# Editing a minibinder against a cyanobacterial DUF4277 protein

The target is a DUF4277 domain-containing protein from Cyanophyceae, possibly a single domain of it. Its binding site spans several helices and a neighbouring loop.

Target sequence: MAHLPQQIISERIDDVVLLLEVMKKMGLPEILNQYLPRHWKQEGLDWGWVACIWLSYIISQGDHRKVRVREWVEQRHYTIEQVCGIKIRETDFTDDRLGILLKRLSKPETWK

Starting binder, 64 residues: NADRALAFLLSLLLEDLERNDDFSEEERELIIDAAEQIAEVLKKSGYDPEEIEAFERRIERLRQ

Here is the predicted structure of the unmutated complex.
Amino acid sequence: MAHLPQQIISERIDDVVLLLEVMKKMGLPEILNQYLPRHWKQEGLDWGWVACIWLSYIISQGDHRKVRVREWVEQRHYTIEQVCGIKIRETDFTDDRLGILLKRLSKPETWK
Amino acid sequence: NADRALAFLLSLLLEDLERNDDFSEEERELIIDAAEQIAEVLKKSGYDPEEIEAFERRIERLRQ
Repeated sequence: MAHLPQQIISERIDDVVLLLEVMKKMGLPEILNQYLPRHWKQEGLDWGWVACIWLSYIISQGDHRKVRVREWVEQRHYTIEQVCGIKIRETDFTDDRLGILLKRLSKPETWK
Repeated sequence: NADRALAFLLSLLLEDLERNDDFSEEERELIIDAAEQIAEVLKKSGYDPEEIEAFERRIERLRQ
């Protein structure tokens, strides 16, 4: 007898577009930018969008480890840019950028 | 640390759901399902079980 939980498993990539649209509607990137201000000389994607796209990765893959985030984003680069109205640079999701994000998000000062 | 960052983001998602009525039923279900997935990732990573239980109670209430 076939057991069919396929809605959860097989549709997670398609759900990324819907997740990003909802996060944009919530204003989540803007809220996160207030907690994670970008230095005026800093190039690249605003920290709020880096966080939201990372979160979408985790929800889609069920794994919060950074090892595959860059590849996952690269495979969906055009779609993410179109849905979010942003530009993604090759360096926006490196291990170093994600490490900085996670360090800043985990500090108690950020949670004020 | 990834676990604490993820818990922070989960808290923000739940707070917005609890305060904001502007979502369609489909959008609301999507966010709630996403929150549950985040909680499962935290559980598999060994995050504080008491904090996870608190998140799960908020998620269950939102599904009502």

All structures and binding outcomes here come from computational prediction, not laboratory measurement. Each variant edits the binder and is compared with the running best, initially the starting design.

## p.Val41Thr

Q: What's the binding outcome of p.Val41Thr?

A: No meaningful shift is predicted. Val41, in the binder's second helix, rests against target Ile58, Gly62 and His64. Threonine, similarly shaped but more polar, only grazes His64. Valine stays.

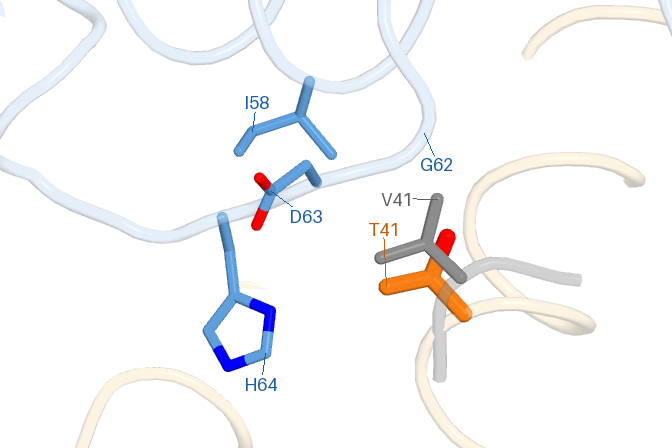
p.Val41Thr near target Ile58, Gly62 and His64, with the old side chain gray, the new orange and target residues blue. Only one of the repeated predictions is pictured each time, with dashes for its possible hydrogen bonds; the text follows the consensus of the predictions, so the two can differ.

## p.Val41Tyr

Q: Would p.Val41Tyr strengthen the binder's grip?

A: No, the predicted grip weakens. Valine's contacts give way to an uncertain binding arrangement. Since threonine is tolerated, tyrosine's ring may be too bulky beside the target's loop. Valine stays.

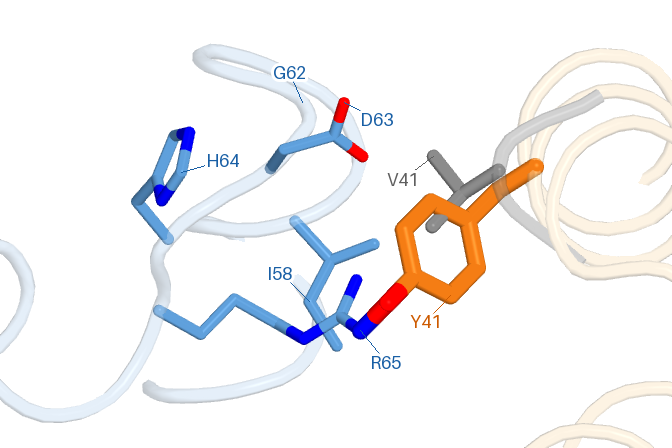
p.Val41Tyr near target Ile58, Gly62 and His64.

## p.Ala34Lys

Q: Is p.Ala34Lys worth synthesizing for tighter binding?

A: Probably not; predicted binding looks unchanged. Second-helix Ala34 touches target Ile59. Lysine also reaches target Leu19 and forms a salt bridge with target Asp15, but binder Leu30 loses Leu19, perhaps offsetting the gain. Alanine stays.

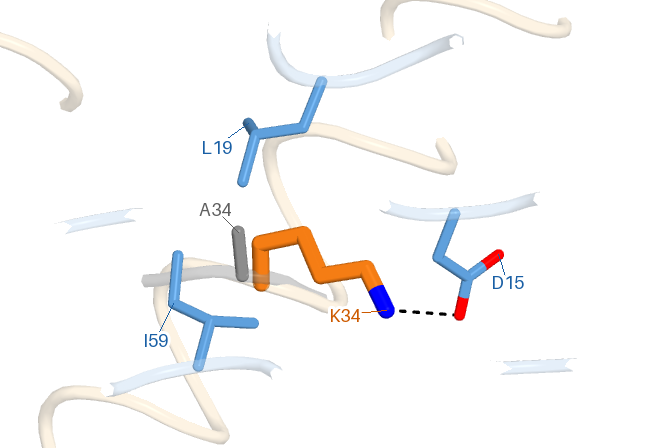
p.Ala34Lys with target Asp15, Leu19 and Ile59.

## p.Gln37Phe

Q: What happens to binding with p.Gln37Phe?

A: It is predicted to fall. Second-helix Gln37 only brushes target Ile59 and Gly62. With phenylalanine the binder cannot be placed reliably, so crowding by the rigid ring is only a guess. Glutamine stays.

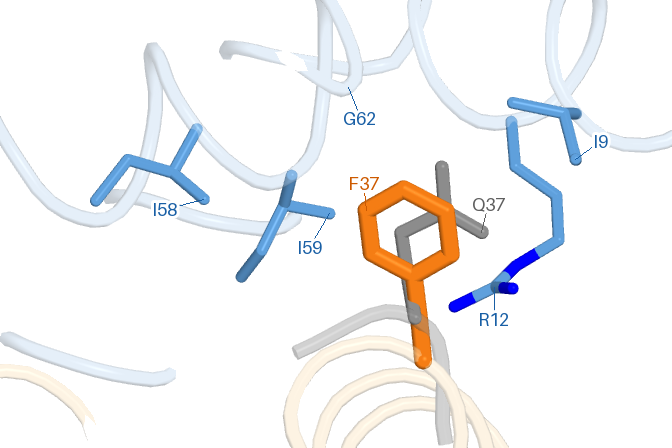
p.Gln37Phe near target Ile59 and Gly62.

## p.Leu30Gln

Q: Sorry to bother you, but is p.Leu30Gln favourable for binding?

A: No, it is predicted to be unfavourable. Second-helix Leu30 lies against target Leu18 and Leu19, whereas glutamine leaves the docking uncertain. A polar amide probably suits this oily patch poorly. Leucine stays.

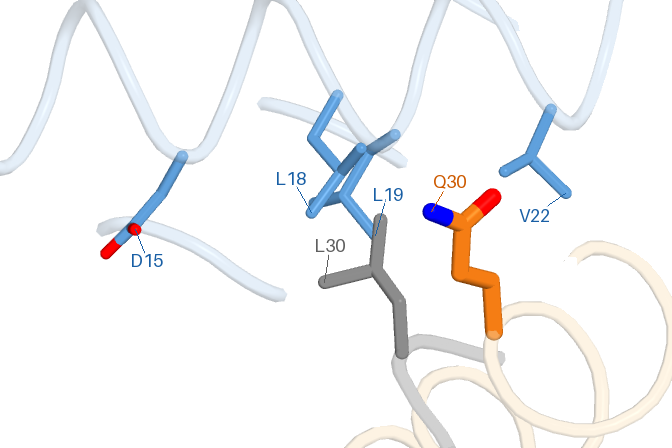
p.Leu30Gln near target Leu18 and Leu19.

## p.Leu9Glu + p.Leu12Gln + p.Phe23Met

Q: Is p.Leu9Glu + p.Leu12Gln + p.Phe23Met an upgrade over the running best?

A: No, it's a predicted downgrade. In the first helix, Leu9 nestles among target Leu32, Trp54, Leu55 and Leu105, and Leu12 meets target Leu28. The binder's loop residue Phe23 covers target Val22 and Met26. No dependable arrangement emerges afterward. Burying charged or polar groups is plausibly costly, but no edit is isolated. All are dropped.

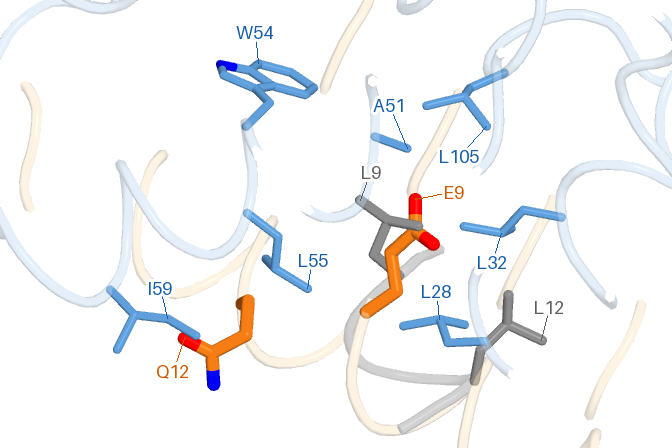
p.Leu9Glu + p.Leu12Gln near target Leu28, Leu32, Trp54 and Leu55.

## p.Ile31Met

Q: What's the binding outcome of p.Ile31Met?

A: A predicted improvement. Both side chains at this second-helix position touch target Val22, and binder Asn1 loses its backbone hydrogen bond to target Ser106. These contacts don't explain the gain, though flexible methionine may fit more comfortably. This becomes the running best.

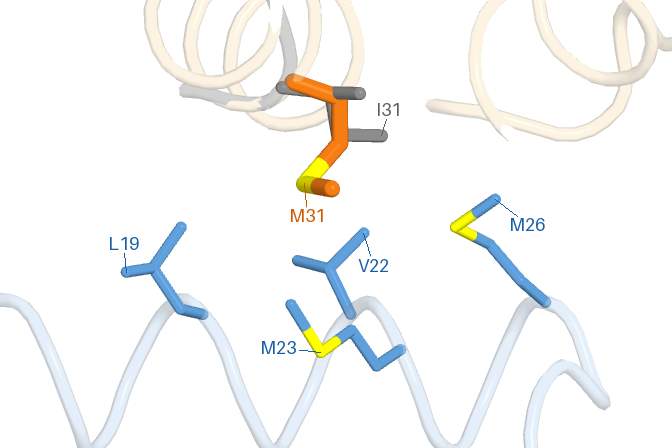
p.Ile31Met near target Val22, Met23 and Met26.

## p.Ala2Leu + p.Leu6Met + p.Val41Ser

Q: Would p.Ala2Leu + p.Leu6Met + p.Val41Ser strengthen the grip?

A: No, the modelled grip weakens greatly. Near the binder's N-terminus, Leu2 settles against target Trp54, His64 and Leu102, which alanine only skims. First-helix Met6 retains leucine's contacts with target Trp54 and Ile58. Ser41 loses valine's hold on target Ile58 and Gly62, a possible but unisolated cause. None is kept.

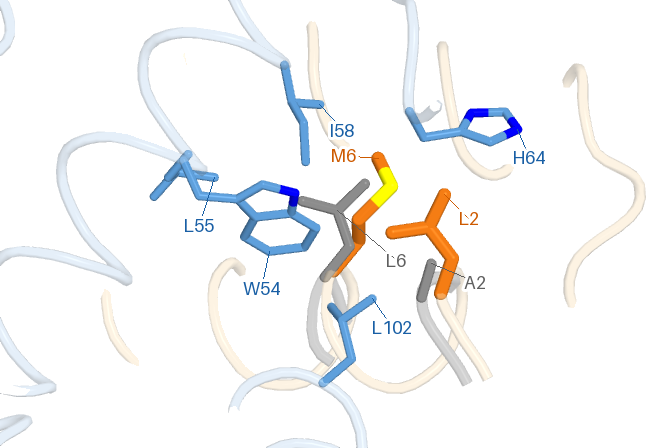
p.Ala2Leu + p.Leu6Met near target Trp54, Ile58, His64 and Leu102.

## p.Phe23Leu

Q: Is p.Phe23Leu worth synthesizing for tighter binding?

A: Yes, likely worth it: the predicted gain is large. Leucine keeps phenylalanine's contacts with target Val22 and Met26 and adds target Lys25. Binder Leu17 now reaches Met26, and binder Met31 reaches target Met23 and Met26. Removing the ring may let these hydrophobic neighbours close in. This becomes the running best.

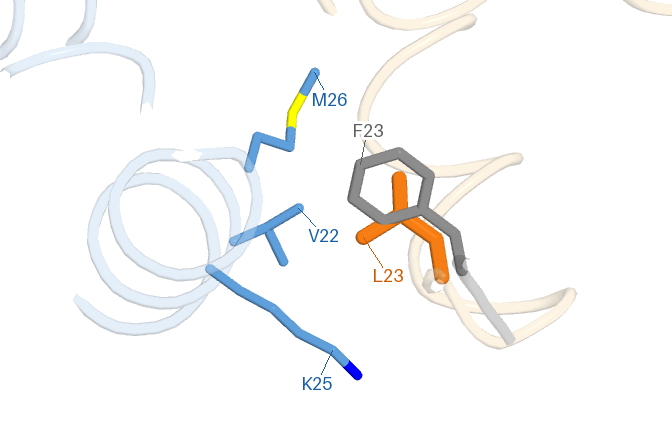
p.Phe23Leu with target Val22, Lys25 and Met26.

## p.Leu17Phe + p.Leu23Phe

Q: What happens to binding with p.Leu17Phe + p.Leu23Phe?

A: It is predicted to drop sharply. Phe23 touches the same target residues as leucine, but first-helix Phe17 loses target Met26, as does binder Leu13. Undoing the previous gain probably contributes, and the rings may crowd each other. Both leucines stay.

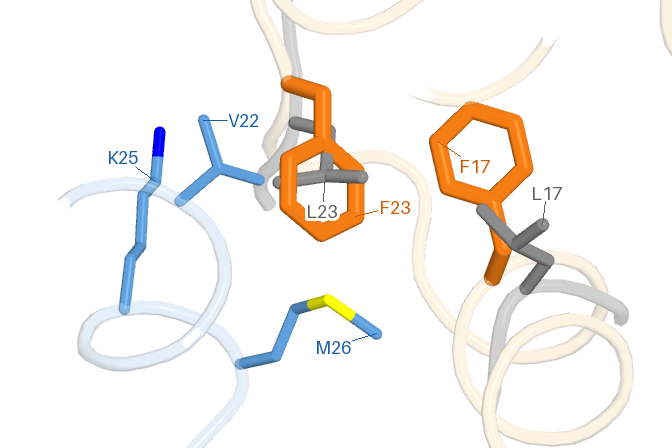
p.Leu17Phe + p.Leu23Phe near target Val22, Lys25 and Met26.

## p.Leu9Ile + p.Leu17Asp + p.Leu23Val

Q: Could you say whether p.Leu9Ile + p.Leu17Asp + p.Leu23Val is favourable?

A: No, it is predicted to be strongly unfavourable. The binder docks differently. Ile9 touches target Leu28 and Leu32, losing Trp54, Leu55 and Leu105. Positions 17 and 23 leave target Met26: Asp17 hydrogen-bonds to target His64, and Val23 meets His64 and Arg65. Disrupting the hydrophobic cluster may permit this shift. None is kept.

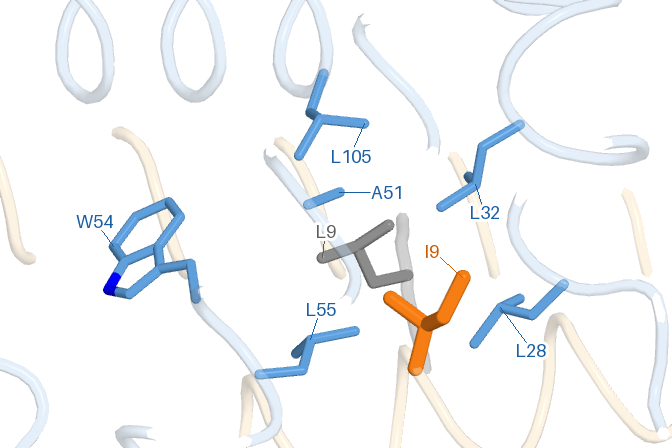
p.Leu9Ile near target Leu28, Leu32, Trp54 and Leu105.

## p.Ala5Pro + p.Asp16Asn + p.Lys44Arg

Q: Is p.Ala5Pro + p.Asp16Asn + p.Lys44Arg an upgrade over the running best?

A: Yes, a predicted upgrade. The edited positions keep their partners: Pro5 touches target Leu102 and Leu105, first-helix Asn16 touches target Met26, and second-helix Arg44 skims target Gly62. Binder Ala2 gains target Trp54 and Leu102, and binder Leu12 gains target Leu28, while binder Asp3 loses its hydrogen bond to target His64. Proline often suits a helix's first turn, as here, but the credit cannot be divided. All carry forward.

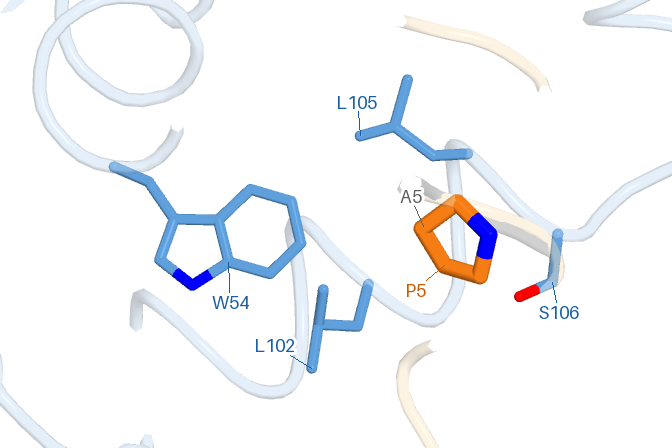
p.Ala5Pro near target Leu102, Leu105 and Ser106.

## p.Phe8Asn + p.Glu27Gln

Q: What's the binding outcome of p.Phe8Asn + p.Glu27Gln?

A: A predicted improvement. First-helix Phe8 lies against target Tyr35, Leu105, Thr110 and Trp111; asparagine keeps Trp111 and hydrogen-bonds to Leu105's backbone. Second-helix Gln27 still touches target Val22 but replaces glutamate's salt bridge to target Lys25 with a hydrogen bond. Binder Arg44 now pairs with target Asp63. Well-aimed polar bonds may outweigh the lost ring, though neither edit is isolated. Both carry forward.

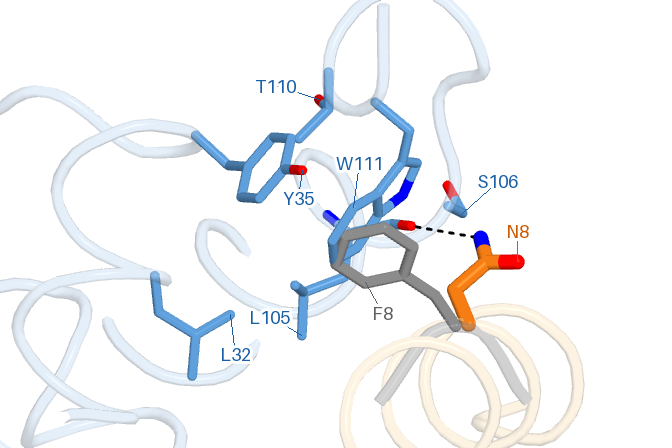
p.Phe8Asn near target Tyr35, Leu105 and Trp111.

## p.Arg4Lys + p.Ala34Leu + p.Arg44Lys

Q: Would p.Arg4Lys + p.Ala34Leu + p.Arg44Lys strengthen the grip?

A: No, the predicted grip is far weaker. First-helix Lys4 still meets target Ser106, and Leu34 still meets target Ile59. However, Lys44 loses the salt bridge to target Asp63, and binder Val41 loses target Ile58 and Gly62. Branched leucine might prop the helix away where flexible lysine at 34 fits, but that edit isn't isolated. None is kept.

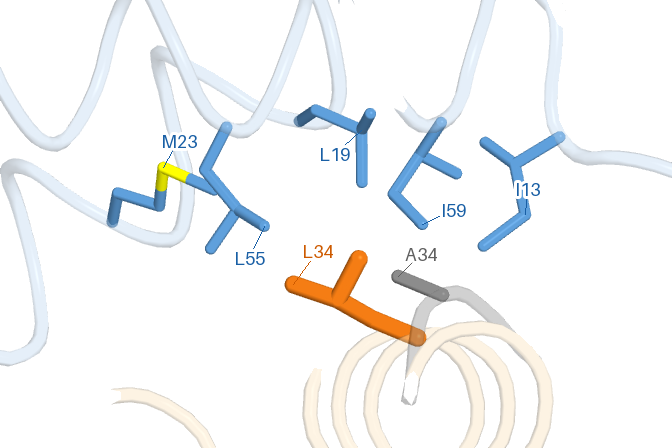
p.Ala34Leu near target Leu19, Leu55 and Ile59.

## p.Arg4Ile + p.Leu9Ile + p.Leu23Ser

Q: Is p.Arg4Ile + p.Leu9Ile + p.Leu23Ser worth synthesizing for tighter binding?

A: No, it is expected to bind worse. Ile4 retains target Ser106, and Ile9 trades target Leu32 for Leu55. Small, polar Ser23 gives up target Val22, Lys25 and Met26, and binder Leu17 also loses Met26. That thinned cluster is a plausible, unproven cause. All are dropped.

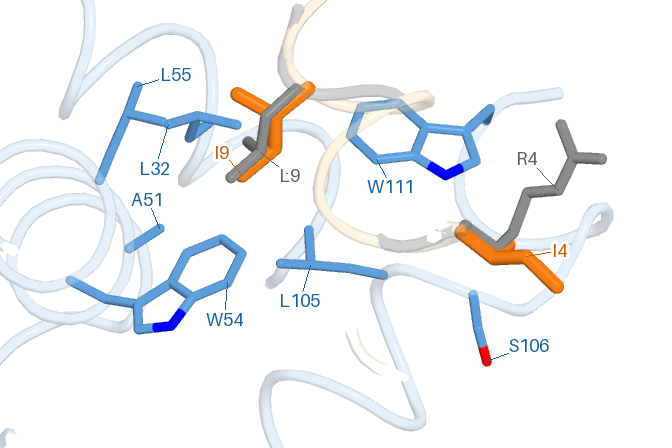
p.Arg4Ile + p.Leu9Ile near target Leu32, Trp54, Leu55 and Ser106.

## p.Asn20His

Q: What happens to binding with p.Asn20His?

A: It is predicted to stay put. In the binder's loop, Asn20 only grazes target Met26, and histidine makes no lasting contact, so little seems at stake. Asparagine stays.

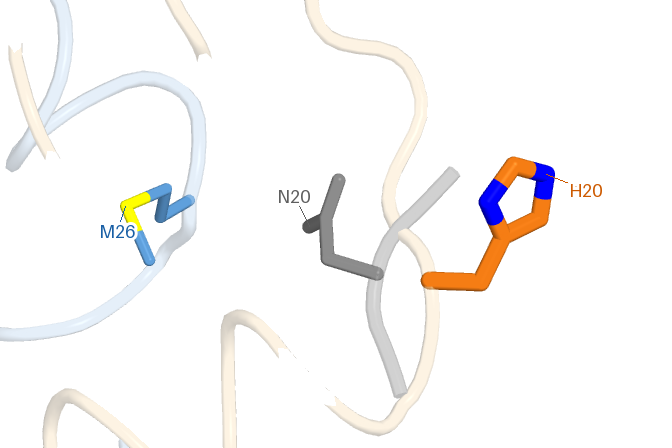
p.Asn20His near target Met26.

## p.Leu13Ile + p.Gln27Glu + p.Arg44Lys

Q: May I ask whether p.Leu13Ile + p.Gln27Glu + p.Arg44Lys is favourable?

A: It is predicted to be neutral. First-helix position 13 switches from target Met26 to Leu28. Glu27 restores the salt bridge to target Lys25, while binder Asp22 loses its backbone hydrogen bond there. Lys44 preserves the bridge to target Asp63, so lysine can serve here. Gains and losses may cancel, and none is kept.

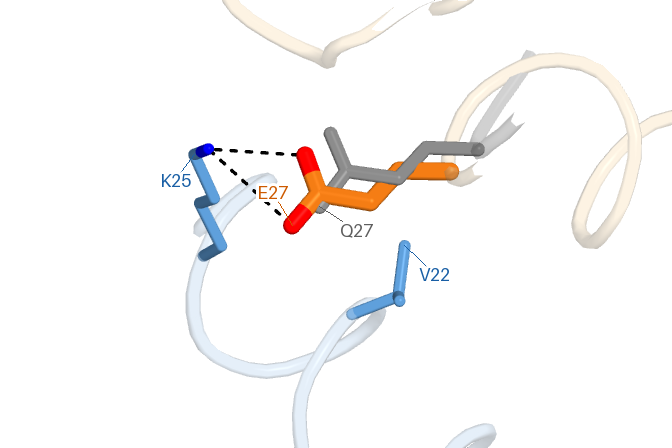
p.Gln27Glu with target Val22 and Lys25.

## The final design

The overall best carries p.Ala5Pro + p.Phe8Asn + p.Asp16Asn + p.Phe23Leu + p.Glu27Gln + p.Ile31Met + p.Lys44Arg. It is predicted to bind far better than the start, with a confidently modelled interface.

Final sequence: NADRPLANLLSLLLENLERNDDLSEEQRELMIDAAEQIAEVLKRSGYDPEEIEAFERRIERLRQ

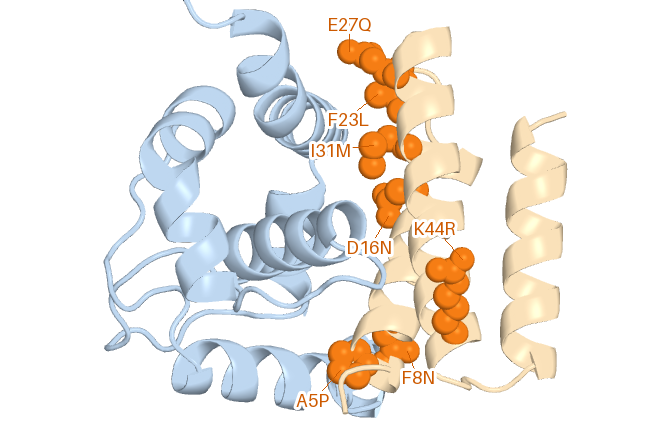
The final complex, with the target pale blue, the binder pale orange and side chains that differ from the start as orange spheres.

## What this target wants

The predictions favour a largely aliphatic binder face. Binder Pro5, Leu6, Leu9 and Leu12 cover the patch around target Leu32, Trp54 and Leu105. Binder Leu13, Leu17, Leu23 and Met31 surround target Met26, with leucine at 23 and methionine at 31 the best-supported choices. Binder Leu30 covers target Leu18 and Leu19, while Ala34, Ile38 and compact Val41 line up along target Leu55, Ile58 and Ile59.

Polar partners appear to suit the edges: binder Asn8 for target Leu105's backbone, glutamine or glutamate at 27 for target Lys25, and a positive charge at 44 for target Asp63.

The predictions disfavour aromatic rings at binder positions 23, 37 and 41 and glutamine at 30. Less certainly, since the edits come in combinations, they disfavour polar replacements at 9, 12, 17 and 23, serine at 41 and leucine at 34. An added salt bridge does not ensure better predicted binding.